# Design review of an antibody Fv against RQC P-site tRNA stabilizing factor

The starting design is an antibody Fv with no well-defined placement on its target, the RQC P-site tRNA stabilizing factor from Bacillota. All structures here are modeled, and every effect on binding is a prediction, not a measurement.

Target sequence: MRIDKFLKVSRLIKRRTIAKEVAGAGRLQVNGQVAKAGTEVVPGDEVTIRYGRKTLKVRVEHLGNAPQKEQAATMYTTLEEKKVDEESSKEL

Starting design: VH: QVQLVQSGAEVKKPGASVKVSCKASGYTFTYRNMHWVRQAPGQGLEWMGNIQIARAKTNYAEKFKNRVTMTRDTSISTAYMELSRLRSDDTAVYYCAREGSGPAFAYWGQGTLVTVSS VL: DIVMTQSPLSLPVTPGEPASISCRSSQNLLFSNGNTLLEWYLQKPGQSPQLLIYKVSNRASGVPDRFSGSGSGTDFTLKISRVEAEDVGVYYCFQIKGSPGTFGQGTKVEIK

In silico complex, binder last:
Amino acid sequence: MRIDKFLKVSRLIKRRTIAKEVAGAGRLQVNGQVAKAGTEVVPGDEVTIRYGRKTLKVRVEHLGNAPQKEQAATMYTTLEEKKVDEESSKEL
Amino acid sequence: QVQLVQSGAEVKKPGASVKVSCKASGYTFTYRNMHWVRQAPGQGLEWMGNIQIARAKTNYAEKFKNRVTMTRDTSISTAYMELSRLRSDDTAVYYCAREGSGPAFAYWGQGTLVTVSS
Amino acid sequence: DIVMTQSPLSLPVTPGEPASISCRSSQNLLFSNGNTLLEWYLQKPGQSPQLLIYKVSNRASGVPDRFSGSGSGTDFTLKISRVEAEDVGVYYCFQIKGSPGTFGQGTKVEIK
Repeated sequence: MRIDKFLKVSRLIKRRTIAKEVAGAGRLQVNGQVAKAGTEVVPGDEVTIRYGRKTLKVRVEHLGNAPQKEQAATMYTTLEEKKVDEESSKEL
Repeated sequence: QVQLVQSGAEVKKPGASVKVSCKASGYTFTYRNMHWVRQAPGQGLEWMGNIQIARAKTNYAEKFKNRVTMTRDTSISTAYMELSRLRSDDTAVYYCAREGSGPAFAYWGQGTLVTVSS
Repeated sequence: DIVMTQSPLSLPVTPGEPASISCRSSQNLLFSNGNTLLEWYLQKPGQSPQLLIYKVSNRASGVPDRFSGSGSGTDFTLKISRVEAEDVGVYYCFQIKGSPGTFGQGTKVEIK
């Protein structure tokens, strides 16, 4: 499944066009590598999404049909969610 | 039913290598990560690493990074853990463990005793 | 690495009495969405480990309701409301918020 579709159907990003814009801005990673909108994801992949000052890291659980919000949330497990804190992540 | 069946016990000399197998059944093998956990006699559990079956992507604990190799053969639904340059303190029961929905280890193999003695 | 510290390491119990095992992490395990990937495993004598509790407080399938998990942040507790003879073994907490996953040292529960 393309990552832009995955982000939309999992409801991690509202619209597929926004997912493409986020990918084009270099804000998506799959397994630590910068991803394009067409990058394919499979179960067990780790997807990192940068929402401005917030970074979300999830693991892909399944790519099945998930039409409802609760079902869409089963498509991933949140591994890490952190804010970009320039003081705590600063160069010391 | 999900089952993980491991290869039998092994006796090795120091400096040798061992390759433990874990045959999976009852689920789509490529859909779940496989972990390896060991336990020295009378000691606690120690996480060694995992493998994403779908991509053969591995993550190793730093302690084992230079000596462990985790692989799989999707055609026979089997995961492998190979540990090289064995020492006597590598004597342990080695377990494979599959993640459930989420990272919890819902399914465990029966364990494989590896004895390293001179 | 995140260090998981269990207390006590040995817990002799009388059947029918409550038991409590503490697990403390060196780092906060709470994600900002409220998830905490903290688990409890029981290894009975001569057996493979078995999952008891996942996500702090959810019992795995087939686990009796006398087992309960609680806690947040860095401090977590497994409680057994009334210990039975079949509950003997070594209890481990486990985290995988980050790589690598790490177990606590184990708490050996045995009958007095």

The prefixes H: and L: mark the binder's heavy and light chains, and residues without a prefix belong to the target. Numbering runs sequentially along each chain instead of following an antibody scheme.

Mutant 1. The H:R55A+H:P103G change decreases the binder's predicted affinity for the target. It removes a positive charge from CDR-H2 and a rigid ring from CDR-H3. Neither this mutant nor the starting design has a reliable pose, so contacts cannot explain the loss.

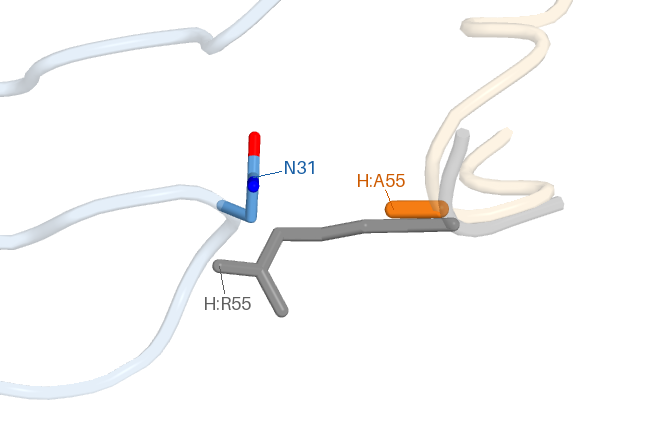
H:R55A is overlaid near Asn31, with the old side chain in gray, the new one in orange and the target in blue. Here and below, any dashes link polar atoms that lie close in one sampled model; the text follows the consensus of the predictions, so the two can differ.

Mutant 2. If H:K57Q+H:E99L is made, the binder is expected to bind worse. A CDR-H2 lysine becomes a neutral amide, and a CDR-H3 glutamate becomes hydrophobic. The placement stays uncertain, leaving the role of either charge unclear.

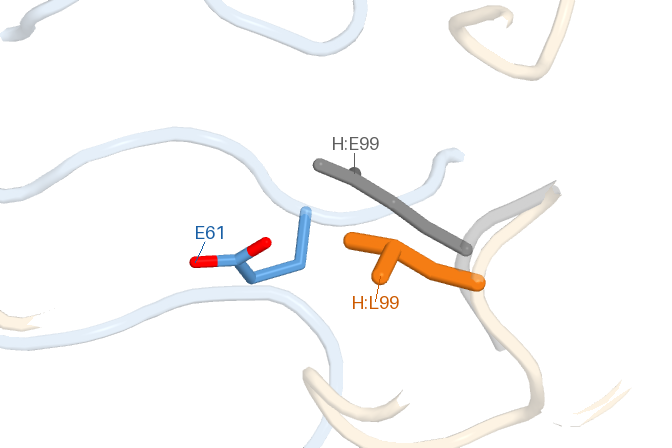
H:E99L is shown with target Glu61.

Mutant 3. For H:Q52S+H:R55S+H:G100N+L:F31S, the model expects binding to fall. Three larger side chains in CDR-H2 and CDR-L1 shrink to serine, while a CDR-H3 glycine gains an amide. No dependable interface emerges to show which matters.

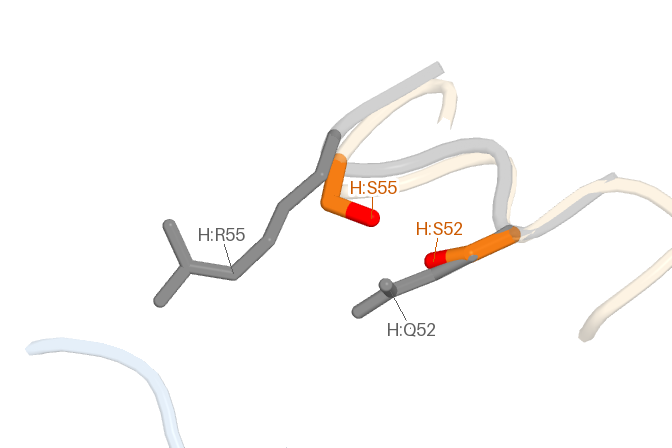
H:R55S and H:Q52S are shown, with no target residue near enough to draw.

Mutant 4. H:G102D+L:F31I renders the binder less potent in predicted binding. It adds an acid to CDR-H3 and exchanges a CDR-L1 aromatic ring for a branched side chain. The pose is again unresolved, and the starting design remains the best design so far.

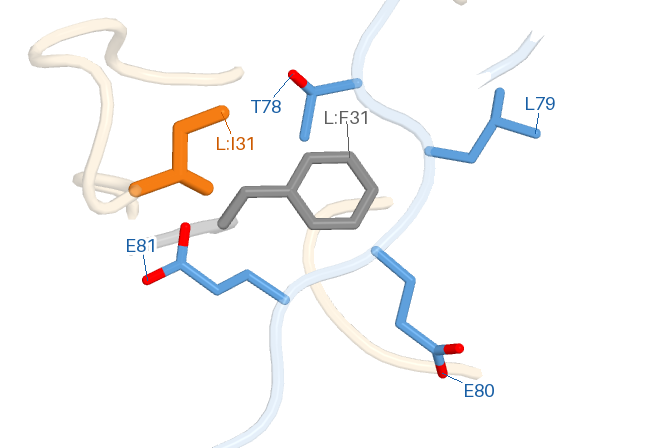
L:F31I is shown beside target Thr78, Leu79, Glu80 and Glu81.

Mutant 5. The binder bearing H:S101P is predicted to stick better than the best design so far. A defined pose appears, in which H:Pro101 of CDR-H3 only grazes Glu61 and Thr77. With so little direct contact, proline probably helps by restricting the loop's backbone to a shape that suits the target. The mutation is carried forward.

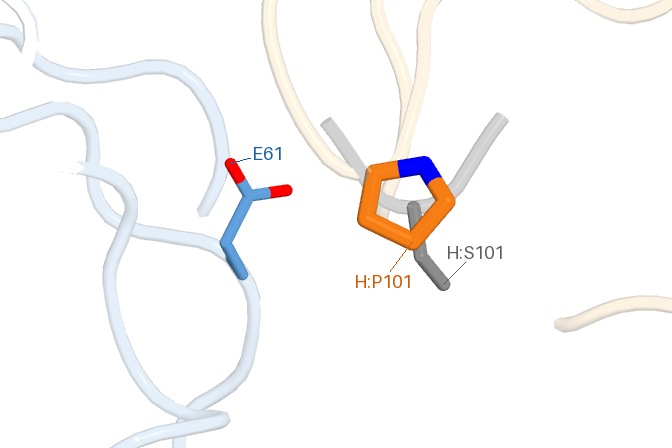
H:S101P is shown next to target Glu61.

Mutant 6. Introducing H:E99R is expected to lower binding sharply. H:Glu99 in CDR-H3 forms a salt bridge with Arg59, whereas the mutant has no settled pose. The likely cause is that arginine both removes this attraction and sets two positive charges against each other.

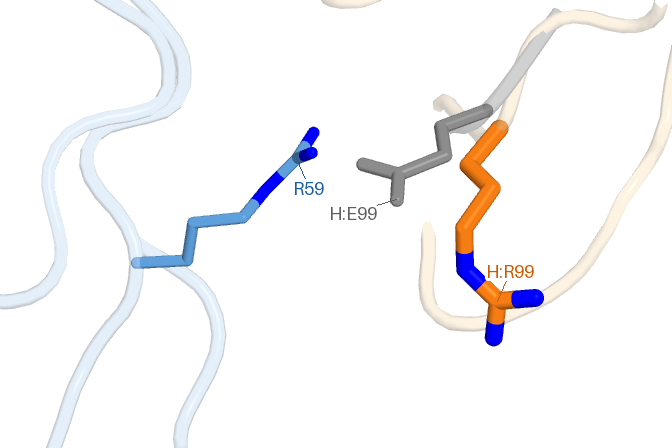
H:E99R is overlaid beside target Arg59.

Mutant 7. The H:Y31I+H:A54T+L:S32Q+L:L37I change greatly decreases computed affinity. Beforehand, H:Tyr31 in CDR-H1 rests against Pro43 and His62, and H:Ala54 in CDR-H2 against Val42. In CDR-L1, L:Ser32 hydrogen-bonds to the Glu81 backbone and L:Leu37 brushes Leu79. Afterward the binder cannot be placed reliably. Lost aromatic packing or crowding at the two small residues could be responsible, but the effects are not separable.

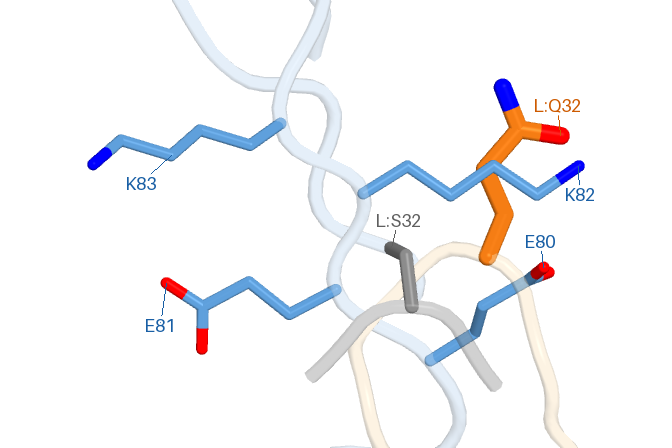
L:S32Q is overlaid near target Glu80, Glu81, Lys82 and Lys83.

Mutant 8. If H:P103V+L:L37N is made, the binder is predicted to bind far better. In CDR-L1, leucine's faint contact with Leu79 gives way to a hydrogen bond from L:Asn37 to the Thr78 backbone. In CDR-H3, proline's light touch on Thr77 becomes valine's light touch on Arg59. L:Phe31 gains packing against Thr78 and Glu81, and L:Ser32 gains a hydrogen bond to Lys54. Packing is lost between H:Tyr31 and Pro43, H:Ala54 and Val42, and L:Asn33 and Glu81. An amide plausibly suits this strand's exposed backbone better than leucine does, although reshaping CDR-H3 may matter too. Both mutations are kept.

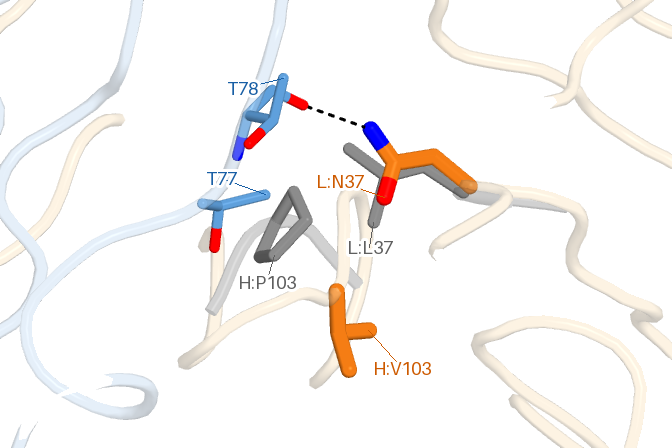
L:L37N and H:P103V are overlaid near target Thr77 and Thr78.

Mutant 9. For H:G102R+L:F31L, the model expects binding to fall steeply. The backbone of H:Gly102 hydrogen-bonds to Glu61, and the L:Phe31 ring lies along Thr78 through Glu81. The mutant loses its defined pose. Arginine may be too bulky for this part of CDR-H3, and leucine may cover the strand less well than a flat ring.

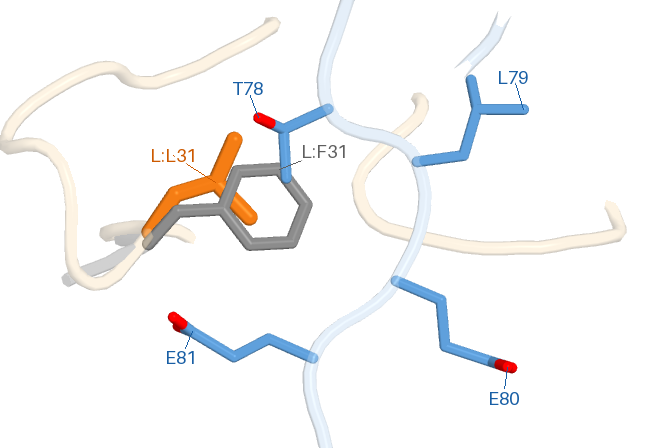
L:F31L is overlaid along target Thr78 through Glu81.

Mutant 10. H:K57Y+H:G100E makes the binder less potent in modeled binding. In CDR-H2, tyrosine keeps lysine's packing against Asn31 but gives up its salt bridge with Glu46. In CDR-H3, where glycine only skims Arg59 and Glu61, H:Glu100 bonds to Arg59 through its own backbone. H:Asn33 and H:Asn59 gain hydrogen bonds and H:Pro101 gains packing, yet Glu61 loses its salt bridge with H:Arg32 and its hydrogen bond with H:Gly102. An added acid near Glu61 may disturb that pairing, though neither mutation is tested alone.

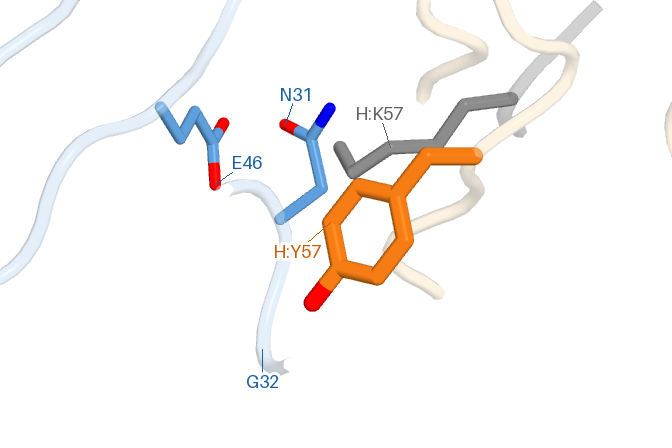
H:K57Y is shown with target Asn31, Gly32 and Glu46.

Mutant 11. The binder bearing L:F31K+L:S32E is predicted to stick far worse than the best design so far. These CDR-L1 neighbors work side by side, with L:Phe31 covering Thr78 through Glu81 and L:Ser32 hydrogen-bonding to Lys54 and Glu81. With both charged, no clear pose remains. Lysine presumably cannot replace the ring's surface, even beside acidic residues, and the new glutamate may repel Glu81.

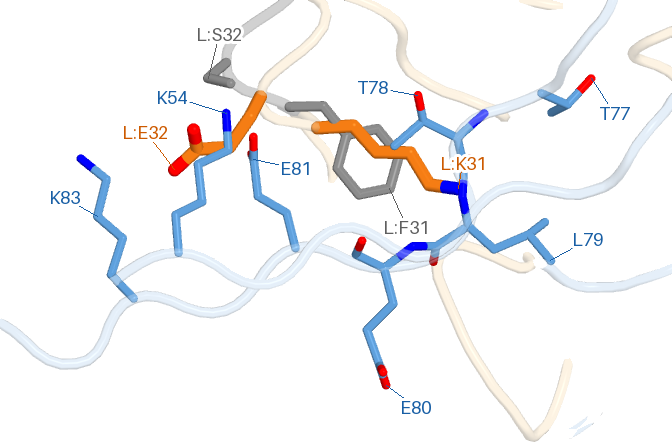
L:F31K and L:S32E are overlaid near target Lys54, Thr77 through Glu81, and Lys83.

Mutant 12. Introducing H:Q52N+H:I53P+H:K57Y+L:P100H is expected to raise binding. In CDR-H2, the shorter amide of H:Asn52 bonds to the backbone of Gly44 instead of Pro43, while still lying against Gly44 and bonding to Asp45. H:Tyr57 trades the Glu46 salt bridge for packing against that residue and stays on Asn31. H:Asn33 now nestles against Gly44 and bonds to its backbone, and H:Asn59 bonds to Glu46. Neither H:Pro53 nor L:His100 in CDR-L3 makes lasting target contact, nor do the residues they replace, so any effect is probably indirect. H:K57Y also occurs in mutant 10, so the accompanying mutations evidently matter. All four are carried forward.

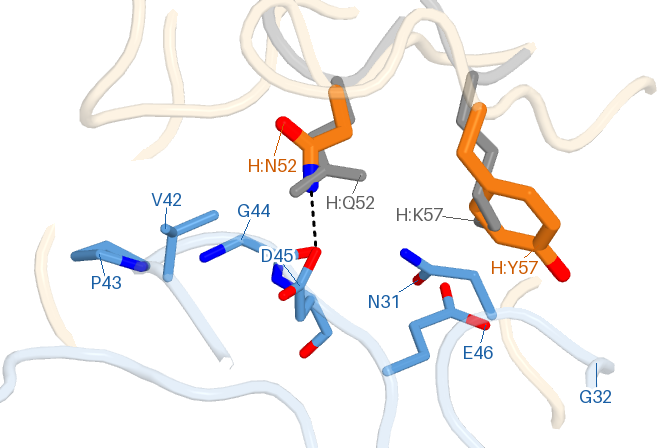
H:Q52N and H:K57Y are shown with target Asn31, Gly32 and Val42 through Glu46.

Mutant 13. The H:T30A+H:Y57R change decreases predicted affinity. In CDR-H1, threonine and alanine alike just reach Pro43. H:Arg57 keeps tyrosine's packing and adds a salt bridge with Glu46 and hydrogen bonds to Asn31 and the Gly44 backbone, while H:Tyr31 regains packing against Pro43. However, H:Asn33 loses its hold on Gly44, and H:Arg32 loses its bond to the Glu61 backbone. Arginine may compete with H:Asn33 for Gly44, gaining contacts at the expense of CDR-H1.

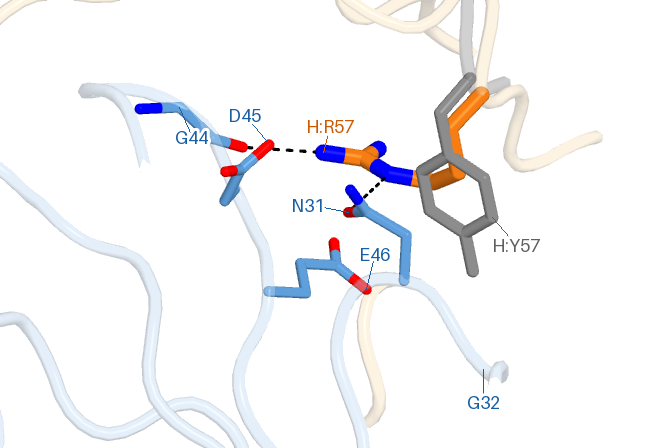
H:Y57R is shown with target Asn31, Gly32, Gly44, Asp45 and Glu46.

Mutant 14. If H:G102L is made, the binder is expected to bind worse. The CDR-H3 glycine now sits lightly against Arg59, Glu61 and Thr77, and leucine makes only glancing contact with Glu61, Thr74, Tyr76 and Thr77. The added bulk earns no firm packing, which suggests that glycine's small size or backbone freedom is more useful here.

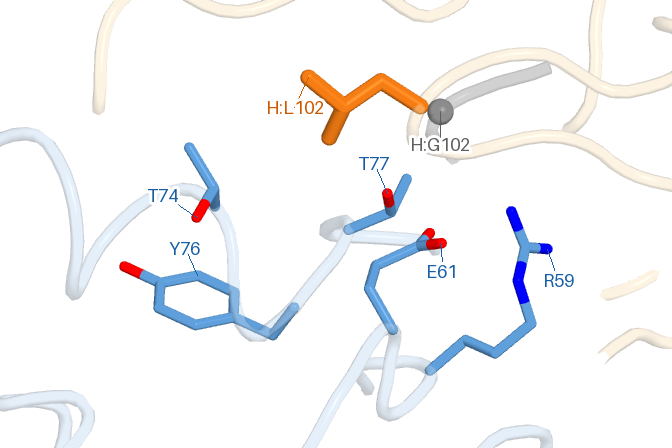
H:G102L is shown among target Arg59, Glu61, Thr74, Tyr76 and Thr77.

Mutant 15. For H:N52Y+L:F31S+L:K55R+L:S99T, the model expects a large fall in binding. The binder adopts a different pose. H:Tyr52 merely brushes Leu63 and Gly64, in place of asparagine's bonds to Gly44 and Asp45. The strand packing of L:Phe31 and the bonds from L:Ser99 to Glu46 and Lys57 disappear, with neither replacement making steady contact. In CDR-L2, L:Arg55 bonds to the Gly44 backbone, whereas lysine grazes Thr77. Altering several anchors at once probably undoes the original fit.

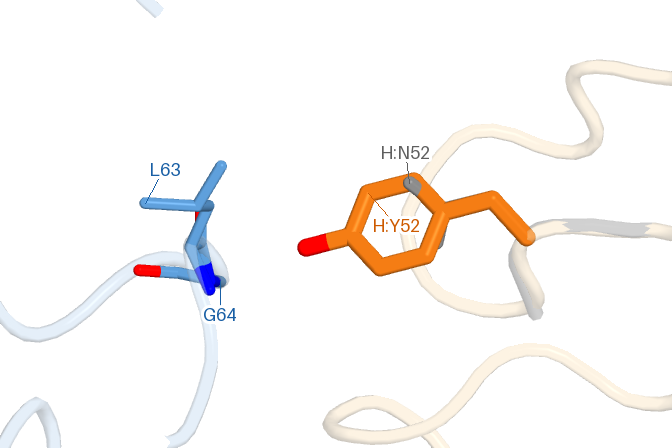
H:N52Y is overlaid near target Leu63 and Gly64.

Mutant 16. L:K97Q+L:S99G renders the binder less potent in computed binding. Both sit in CDR-L3. L:Gln97 stays marginal, keeping lysine's faint contact with Leu79 and adding one with Glu80. L:Ser99 hydrogen-bonds to Glu46 and Lys57, while glycine only skims Glu46, so the missing hydroxyl is the likelier cause.

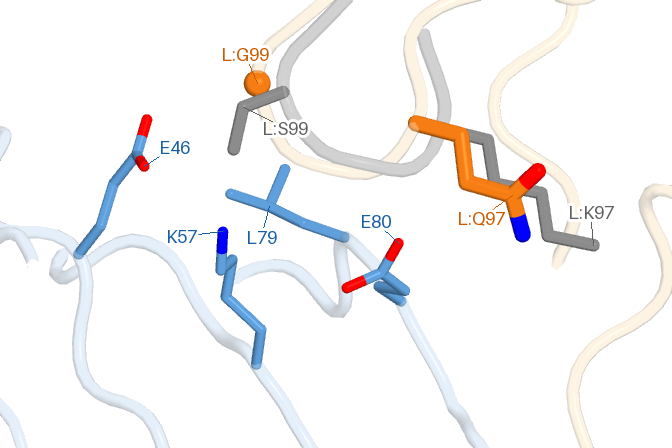
L:S99G and L:K97Q are shown with target Glu46, Lys57, Leu79 and Glu80.

Mutant 17. The binder bearing H:Y31I+H:R32F+H:G102P+L:F31G is predicted to stick much worse than the best design so far. It no longer has a trustworthy pose. H:Tyr31 and H:Gly102 make only light contacts, but H:Arg32 holds Glu61 by a salt bridge and a bond to its backbone, and L:Phe31 covers Thr78 through Glu81. Removing those two anchors is a plausible cause, and proline may also distort CDR-H3.

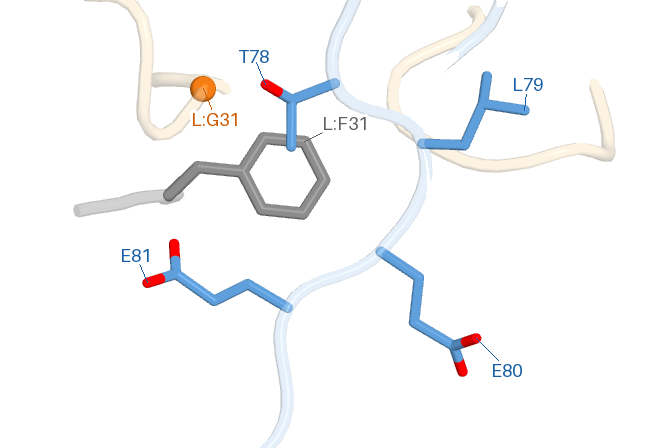
L:F31G is shown beside target Thr78 through Glu81.

The best design overall is mutant 12, which carries H:Q52N+H:I53P+H:K57Y+H:S101P+H:P103V+L:L37N+L:P100H relative to the start. It has a well-defined modeled interface and is predicted to bind far better than the starting design.

Final design: VH: QVQLVQSGAEVKKPGASVKVSCKASGYTFTYRNMHWVRQAPGQGLEWMGNINPARAYTNYAEKFKNRVTMTRDTSISTAYMELSRLRSDDTAVYYCAREGPGVAFAYWGQGTLVTVSS VL: DIVMTQSPLSLPVTPGEPASISCRSSQNLLFSNGNTNLEWYLQKPGQSPQLLIYKVSNRASGVPDRFSGSGSGTDFTLKISRVEAEDVGVYYCFQIKGSHGTFGQGTKVEIK

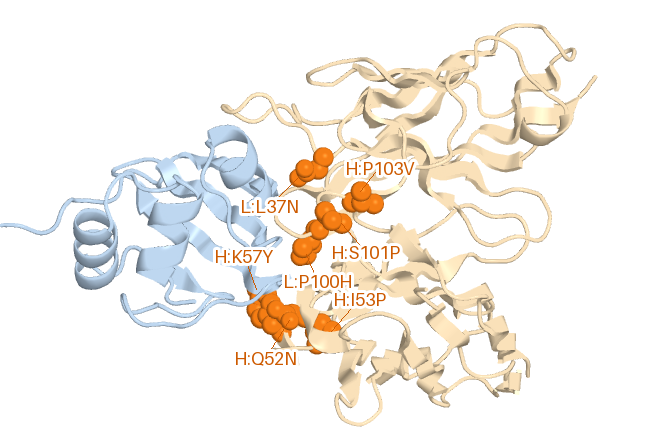
The whole final complex shows the target in pale blue, the binder in pale orange, and side chains that differ from the start as orange spheres.

The predictions favor a largely polar interface with matched charges. An acid at H:Glu99 meets Arg59, and the basic side chains of H:Arg32 and H:Arg55 meet Glu61 and Asp45, with H:Arg55 also bonding to the Glu40 backbone. Short amides at H:Asn33, H:Asn52 and H:Asn59 suit Gly44 through Glu46, beside the ring of H:Tyr57 on Asn31 and Glu46.

Along the strand from Thr78 to Glu81, they favor an aromatic cover at L:Phe31 and small hydrogen-bonding side chains at L:Ser32, L:Asn33 and L:Asn37. L:Gly98 pairs backbone to backbone with Leu79, and the L:Ser99 hydroxyl links Glu46 and Lys57. In CDR-H3, H:Pro101 followed by H:Gly102 is preferred, probably for loop shape.

The predictions argue against reversing the charge of H:Glu99 or enlarging H:Gly102, each tested alone. Every mutant that replaces L:Phe31 also fares worse, though always alongside other mutations. Finally, they disfavor new contacts that come at the cost of the existing hold on Gly44 and Glu61.